# Mutating an antibody Fv against a Sunxiuqinia elliptica Hpt domain protein

A glutamate touched by both antibody chains sat at the heart of an acidic, mostly helical site on the target, an Hpt domain-containing protein from Sunxiuqinia elliptica. All structures and outcomes here were computed, not measured.

Target sequence: MSNKKNITSYSLKTVRAFAQDDEQSLRLILQSFVSSSQENLQRLKHDLKEGDSDELAELAHKMLAMFRQLEADEIVQLLKQLEEKNTPFEQREARAQQVIPLIEQLLQEIKTSYQLH

Starting Fv: VH: EVQLQESGPSLVKPSQTLSLTCSVTGDSVTSGIWSWIRKFPGNKLEYMGYINYRGSTFYHPSLKSRISITRDTSKNQYYLQLNSVTTEDTATYYCARNSGKYWGQGTSVTVSS VL: DIVLTQSPATLSVTPGDSVSLSCRASQSVLILLHWYQQKSHESPRLLIKYASTLESGIPSRFSGSGSGTDFTLSINSVETEDFGMYFCQQKLSDPYTFGGGTKLEIK

Computed backbone of the complex, before any changes:
Amino acid sequence: MSNKKNITSYSLKTVRAFAQDDEQSLRLILQSFVSSSQENLQRLKHDLKEGDSDELAELAHKMLAMFRQLEADEIVQLLKQLEEKNTPFEQREARAQQVIPLIEQLLQEIKTSYQLH
Amino acid sequence: EVQLQESGPSLVKPSQTLSLTCSVTGDSVTSGIWSWIRKFPGNKLEYMGYINYRGSTFYHPSLKSRISITRDTSKNQYYLQLNSVTTEDTATYYCARNSGKYWGQGTSVTVSS
Amino acid sequence: DIVLTQSPATLSVTPGDSVSLSCRASQSVLILLHWYQQKSHESPRLLIKYASTLESGIPSRFSGSGSGTDFTLSINSVETEDFGMYFCQQKLSDPYTFGGGTKLEIK
Repeated sequence: MSNKKNITSYSLKTVRAFAQDDEQSLRLILQSFVSSSQENLQRLKHDLKEGDSDELAELAHKMLAMFRQLEADEIVQLLKQLEEKNTPFEQREARAQQVIPLIEQLLQEIKTSYQLH
Repeated sequence: EVQLQESGPSLVKPSQTLSLTCSVTGDSVTSGIWSWIRKFPGNKLEYMGYINYRGSTFYHPSLKSRISITRDTSKNQYYLQLNSVTTEDTATYYCARNSGKYWGQGTSVTVSS
Repeated sequence: DIVLTQSPATLSVTPGDSVSLSCRASQSVLILLHWYQQKSHESPRLLIKYASTLESGIPSRFSGSGSGTDFTLSINSVETEDFGMYFCQQKLSDPYTFGGGTKLEIK
């Protein structure tokens, strides 16, 4: 069986520009992103457990701004679908099941590449 | 905007069943999570339980043998039943949307002979 | 059950003072900690959700911080309408629980 993992596309070009090519600044920005994203995942899983449509949409909206800066297009498209309150919650729940592992994989790759917590 | 209104008796005798209604306007009781919370004399708040968008319920373990939360989607209402009340159930009862954004005004219930 | 301990129980201040209210959890609640205000004869009002997110319509003088077990609600320059009870609530683990409250009163 293949050990190849699904890896979502992303780019650090914008984040590196903010860091002005300083490695310590880059690590601080990425650490902040990783920490905030881990907290948002905790919130996402909680909102799904409770079936809280309004909180899920608010959270998705918040997360969109962060992942757009990484040009993580697949994650962005799934988050847009979570944001849409007019979509039945079961469909949004299914999109969340798709996006969670993608976000976890992206965070793990960043943490490993930059030796973050 | 979403509004919640509690209704029911203000006085209930020990061993009877307390029945409260929450009437909801501005949103559907099938859209989100709808809670019952009570405030005891002395300002202690207790989260009693909820009913979610699928109609599933959660109850505080200390109340689980006596509590029921149900809904009527055609009336856009949800309900609290608390069986076998004692004076320790004297409190102000609130219905609330679980996000904490919307609360009813509260209804004072006294359990007394 | 997760116990939330709020301190101080009562805080007497003059309008214009800045204050901090503490909520400590008996075990980690991550960021699933919310703050409410309740004035006399009113229903609770959500101030801060998820430890630090200001609820829409709440004045910016309110802020929240913390994660895990130690949380703080801060009010910068208390106004006369801010006097009342303040409660924290955790929503990590069933049953959801409230703290015992802090009374903010005029000195």

H: and L: mark the binder's heavy and light chains, numbered sequentially rather than by an antibody scheme. Unprefixed residues, such as that glutamate, Glu50, belong to the target. Each trial mutated the best design so far, called the reference, and was compared with it.

## Trial 1: H:Tyr53Gly

H:Tyr53 in CDR-H2 rested against target Gly51 and Phe89. Replacing it with glycine was a predicted loss for binding. The variant could not be placed reliably, perhaps because the starting interface had nothing to make up for the missing ring.

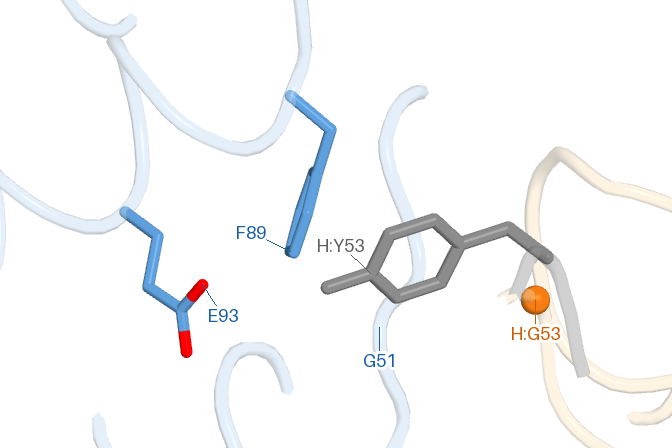
H:Tyr53Gly near target Gly51, Phe89 and Glu93, with the old side chain gray, the new residue orange and the target's residues blue. These views use one predicted model apiece and draw its polar contacts as dashes; the text goes by what most predictions agree on, which may be fewer bonds.

## Trial 2: L:Tyr50Asn/L:Asp94Tyr

L:Tyr50 in CDR-L2 lay against Arg43 and hydrogen-bonded to Asp47, while L:Asp94 in CDR-L3 formed a salt bridge with Lys49. Mutating both made the modelled interaction weaker than the reference's. No dependable pose emerged. Asparagine lacks tyrosine's reach and tyrosine lacks aspartate's charge, so either could have been responsible.

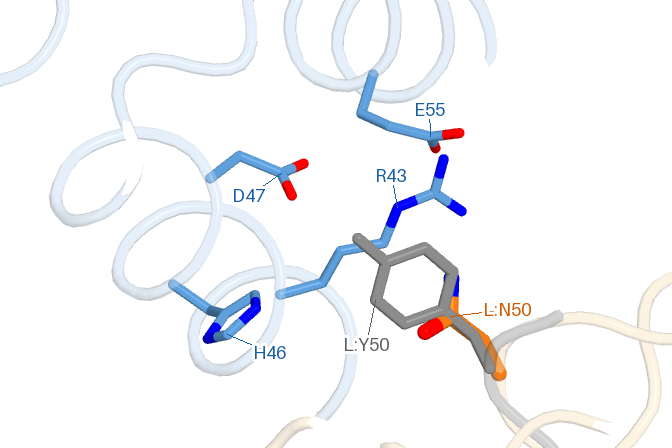
L:Tyr50Asn, overlaid on the reference pose, with target Arg43, His46 and Asp47.

## Trial 3: L:Ile31Leu

L:Ile31 in CDR-L1 packed against Glu39. With leucine there, binding was expected to decrease. The variant's placement was uncertain, so contacts could not explain the cost of such a conservative swap.

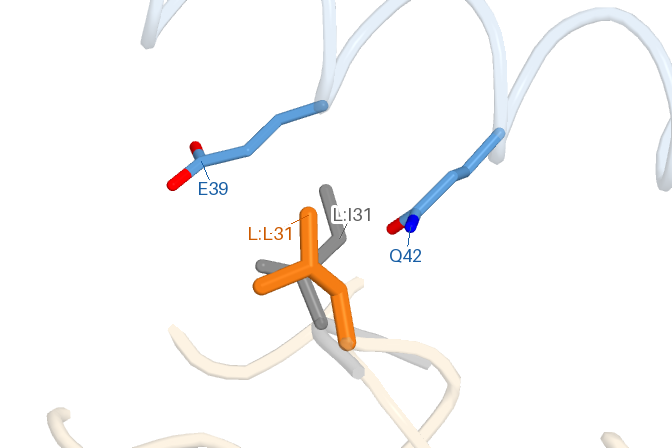
L:Ile31Leu beside target Glu39 and Gln42.

## Trial 4: L:Ile31Gln/L:Leu32Thr

Polar side chains replaced the CDR-L1 neighbours L:Ile31 and L:Leu32, which had touched Glu39 and His46 respectively. Predicted binding was judged worse, and the complex had no well-defined arrangement. Loss of nonpolar surface against the helix was a plausible cause, though the mutations were not tested separately.

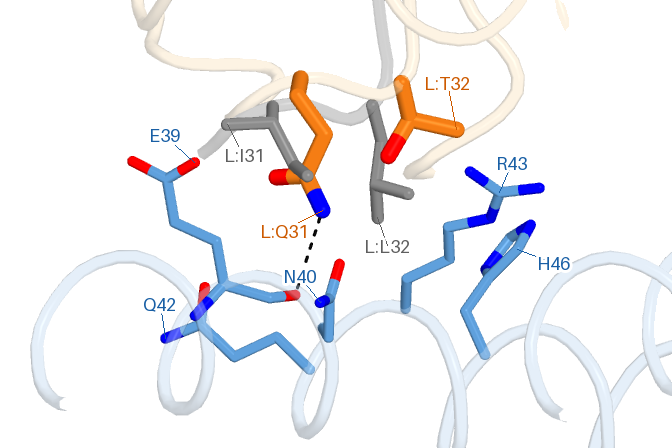
L:Ile31Gln/L:Leu32Thr with target Glu39, Gln42, Arg43 and His46.

## Trial 5: H:Tyr53His

Histidine replaced the CDR-H2 tyrosine that lay on Gly51 and Phe89. The modelled complex appeared less stable than the reference, which was still the starting design. Its geometry was unresolved, but the smaller, more polar ring may not have reproduced tyrosine's packing in this background.

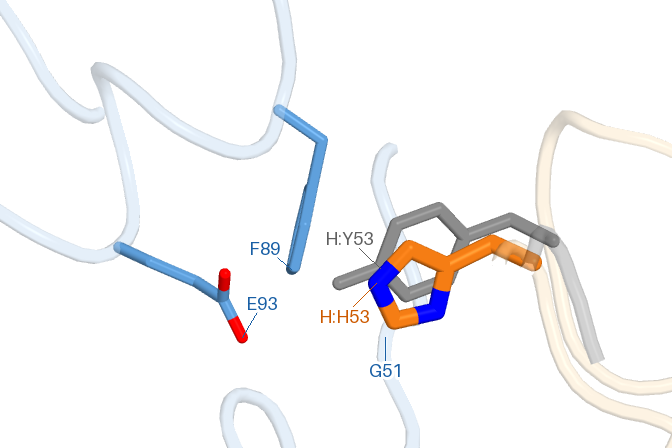
H:Tyr53His near target Gly51, Phe89 and Glu93.

## Trial 6: H:Ile33Arg

H:Ile33 in CDR-H1 offered Glu50 only nonpolar contact. Changing it to arginine was a predicted gain for binding, and the variant became the reference.

H:Arg33 packed against Lys49 and Glu50, formed a salt bridge with Glu50 and hydrogen-bonded to the backbone of Lys49. Its own backbone also bonded to that of Glu50. A guanidinium group can pair with a carboxylate while donating to a nearby carbonyl, which probably outweighed repulsion from the positive Lys49.

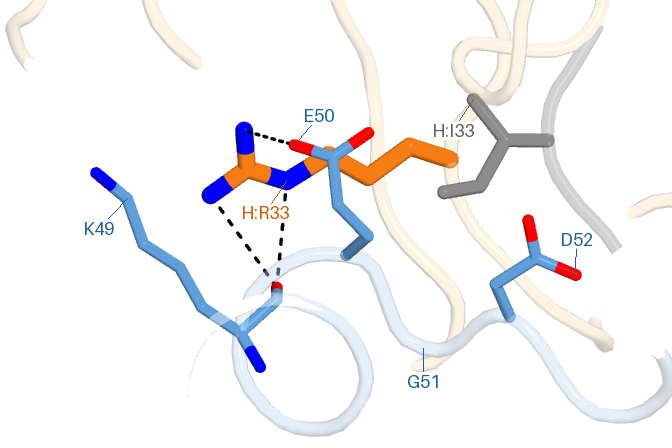
H:Ile33Arg with target Lys49, Glu50, Gly51 and Asp52.

## Trial 7: H:Tyr53Asn/H:Ser99Asp

In the new reference, H:Tyr53 touched Gly51 and Phe89 and hydrogen-bonded to Glu93, while H:Ser99 in CDR-H3 only grazed Glu50 and Asp52. Changing them to asparagine and aspartate made the predicted interaction much stronger, and both mutations were carried forward.

H:Asn53 merely brushed Glu90, so a ring there was evidently dispensable in this setting. H:Asp99 packed against Asp52, despite the nearby negative charges of Asp54 and Glu55. New hydrogen bonds joined H:Asn98 to Asp52 and H:Arg33 to the Glu50 backbone, and L:Ile31 reached Arg43, although H:Arg97 lost a salt bridge to Asp52. The gain may have come from this wider resettling, and neither mutation could be credited alone.

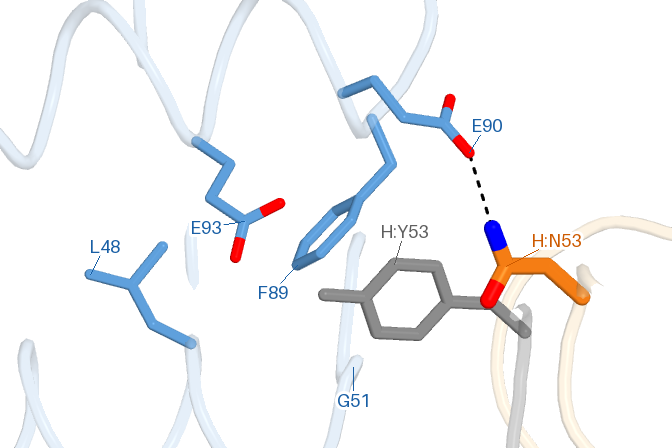
H:Tyr53Asn near target Gly51, Phe89, Glu90 and Glu93.

## Trial 8: H:Arg33Ala/L:Leu92Ile

H:Arg33 held the Glu50 carboxylate and the backbone of Lys49 and Glu50, whereas L:Leu92 in CDR-L3 scarcely reached Lys49. With alanine and isoleucine in their places, binding was expected to fall sharply.

H:Ala33 kept only packing against Glu50, and L:Ile92 made no lasting contact. H:Asn98 lost its bonds to Asp52 and the Glu50 backbone, and new bonds from CDR-H2 to the target backbone apparently did not compensate. Removing the arginine was the likelier cause.

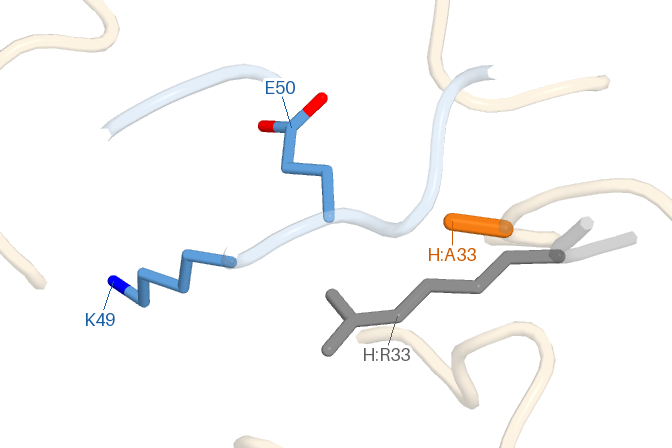
H:Arg33Ala beside target Lys49 and Glu50.

## Trial 9: L:Tyr50Glu/L:Ser52Phe

In CDR-L2, L:Tyr50 lay against Arg43 and His46 and bonded to Asp47, while L:Ser52 had no consistent partner. The double mutant's computed binding was judged far worse, with no trustworthy pose. Glutamate probably sacrificed ring packing and brought a repelling charge near Asp47. The phenylalanine's part was unknown.

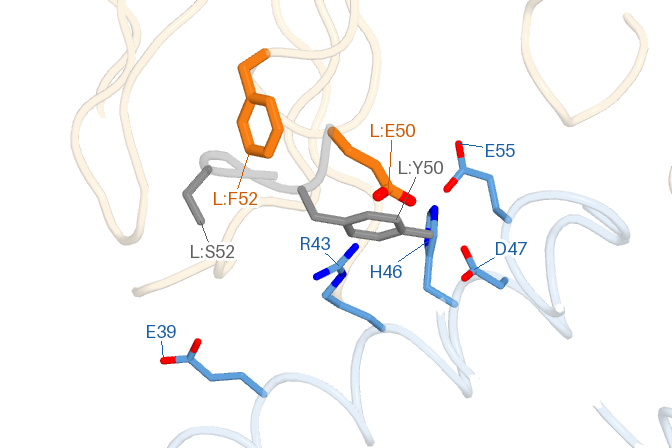
L:Tyr50Glu/L:Ser52Phe with target Glu39, Arg43, His46 and Asp47.

## Trial 10: H:Arg33Val/H:Asp99Ser

Valine replaced the arginine that gripped Lys49 and Glu50, and H:Asp99, which lay against Asp52, reverted to serine. The modelled complex appeared much less stable than the reference.

H:Val33 touched Glu50 and Gly51 without polar bonds, and H:Ser99 only skimmed Asp52 and Glu55. Asp52 traded its hydrogen bond with H:Asn98 for a salt bridge with H:Arg97. Both mutations may have helped unravel the network around Glu50 and Asp52.

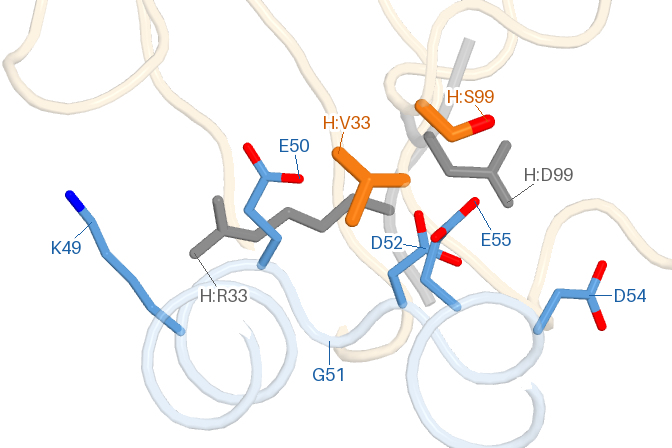
H:Arg33Val/H:Asp99Ser with target Lys49, Glu50, Gly51, Asp52 and Glu55.

## Trial 11: L:Tyr50Gln/L:Glu55Trp

Glutamine replaced L:Tyr50, the partner of Arg43, His46 and Asp47, and tryptophan replaced L:Glu55, a CDR-L2 acid close to the target's own Glu55. Together they were a large predicted loss for binding, and the binder's position was left uncertain. Any relief of repulsion was presumably outweighed by losing the tyrosine ring or accommodating a bulky indole.

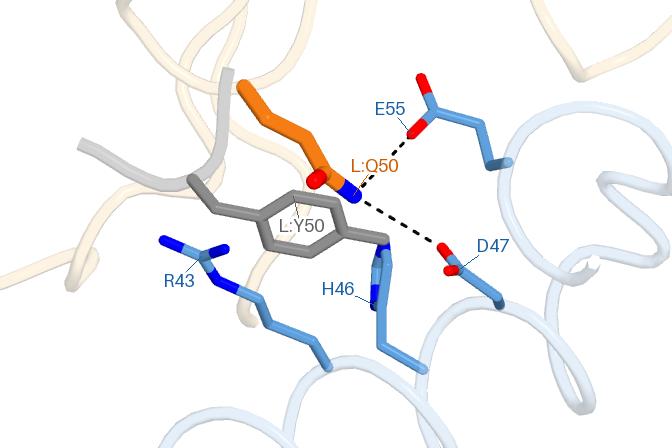
L:Tyr50Gln near target Arg43, His46, Asp47 and Glu55.

## Trial 12: H:Arg97Phe

H:Arg97 in CDR-H3 formed a salt bridge with Asp54. Phenylalanine there made the computed interaction far weaker. No reliable pose was found, but the mutation removed a countercharge from an acidic patch that also faced H:Asp99, which could explain the loss. A change in loop shape was also possible.

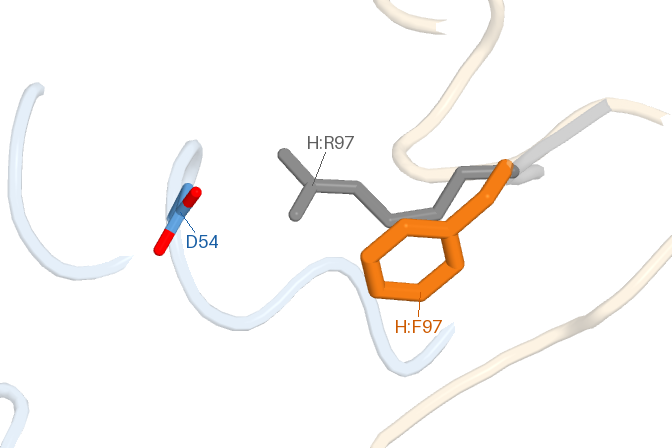
H:Arg97Phe, overlaid on the reference pose, with target Asp54.

## Trial 13: L:Ile31Phe/L:Pro95Leu

L:Ile31 touched Glu39 and Arg43, while L:Pro95 in CDR-L3 had no persistent target contact. With phenylalanine and leucine substituted, binding was expected to increase, and this variant became the reference.

L:Phe31 spread across Glu39, Gln42 and Arg43, whose long side chains offer methylene groups for a ring to lie on. L:Leu95 found no steady partner. Salt bridges appeared from L:Lys91 to Asp52 and from L:Asp94 to Lys49, while hydrogen bonds to Arg43 and the Glu50 backbone were lost. Broader packing or a shift in CDR-L3 could have supplied the gain.

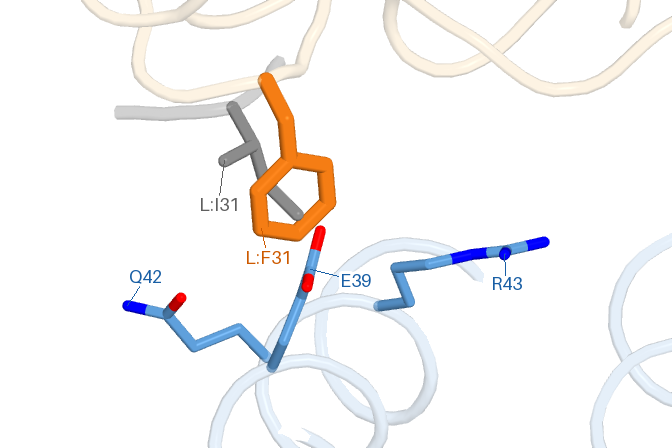
L:Ile31Phe with target Glu39, Gln42 and Arg43.

## Trial 14: L:Phe31Ile

L:Phe31, lying across Glu39, Gln42 and Arg43, reverted to isoleucine while L:Leu95 stayed. Predicted binding was judged worse than the reference's.

L:Ile31 reached only Glu39, and the bridge from L:Lys91 to Asp52 disappeared. This reversion isolated a benefit of the phenylalanine, probably its wider coverage of the helix.

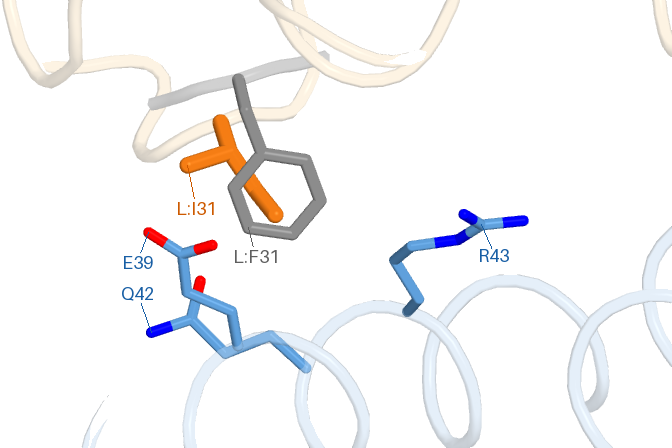
L:Phe31Ile with target Glu39, Gln42 and Arg43.

## Trial 15: H:Arg33Lys/L:Lys91Ala

Both mutated residues had formed salt bridges with Glu50. H:Arg33 also bonded to the Lys49 backbone, while L:Lys91 in CDR-L3 paired with Asp52 and made a backbone hydrogen bond with His46. Carrying both mutations, the modelled complex appeared far less stable and had no clear pose. Alanine removed a countercharge, and lysine may not have matched arginine's spread of hydrogen bonds, but their effects could not be separated.

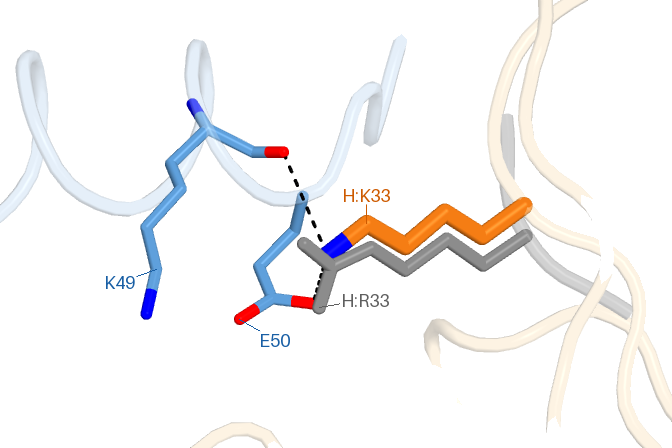
H:Arg33Lys beside target Lys49 and Glu50.

## Trial 16: H:Asp99Tyr/L:Leu32Tyr

Tyrosines replaced H:Asp99, which rested on Asp52, and L:Leu32, which rested on His46. The pair was a large predicted loss for binding.

H:Tyr99 packed against and hydrogen-bonded to Glu55, while L:Tyr32 kept the His46 contact and bonded to the Gln42 backbone. However, H:Asn98 lost its bond to Glu50 and L:Asp94 its bridge to Lys49. The larger rings may have made their own contacts at the expense of more central ones.

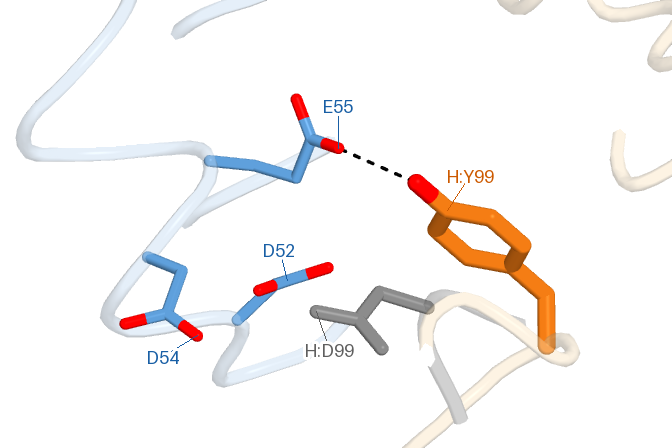
H:Asp99Tyr near target Asp52, Asp54 and Glu55.

## Final design: H:Ile33Arg/H:Tyr53Asn/H:Ser99Asp/L:Ile31Phe/L:Pro95Leu

The best design came from trial 13. It had a confidently modelled interface and was predicted to bind far better than the starting Fv.

Final sequence: VH: EVQLQESGPSLVKPSQTLSLTCSVTGDSVTSGRWSWIRKFPGNKLEYMGYINNRGSTFYHPSLKSRISITRDTSKNQYYLQLNSVTTEDTATYYCARNDGKYWGQGTSVTVSS VL: DIVLTQSPATLSVTPGDSVSLSCRASQSVLFLLHWYQQKSHESPRLLIKYASTLESGIPSRFSGSGSGTDFTLSINSVETEDFGMYFCQQKLSDLYTFGGGTKLEIK

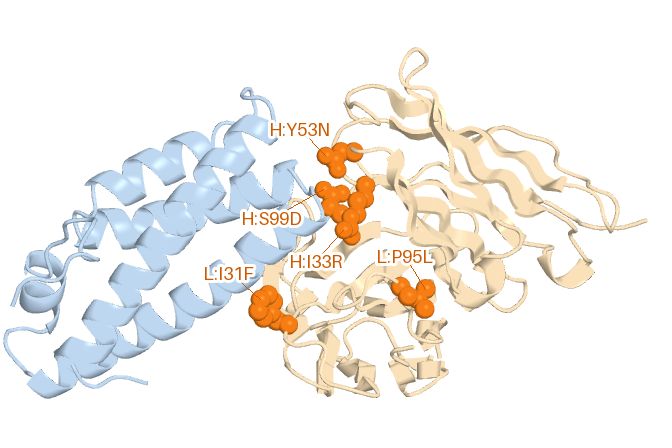
The whole final complex, with the target pale blue, the binder pale orange and side chains that differ from the start as orange spheres.

## What the predictions favored

The predictions favored positive charges and hydrogen-bond donors facing the target's acids. Glu50 was surrounded by H:Arg33, H:Asn98, L:Lys91 and L:Tyr96, and Asp54 was paired with H:Arg97. Single mutations supported both arginines. Salt bridges from L:Lys49 to Glu55 and Glu58, and from H:Lys101 to Glu58, extended the pattern but went untested. L:Asp94 supplied the opposite charge for target Lys49.

Along the helix from Glu39 to Asp47, the preferred side chains were aromatic or nonpolar: L:Phe31 for broad packing, L:Leu32 against His46, and L:Tyr50 with its ring on Arg43 and a hydrogen bond to Asp47. Only the phenylalanine's contribution was isolated. H:Asn53 and H:Asp99 were favored as a pair in the presence of H:Arg33, so charge matching alone was an incomplete guide.

The predictions argued against removing the basic residues at Glu50 and Asp54. Less directly, they also argued against replacing L:Tyr50 with a smaller polar residue, or adding bulk at H:99 and L:32 together, even when that bulk made new hydrogen bonds.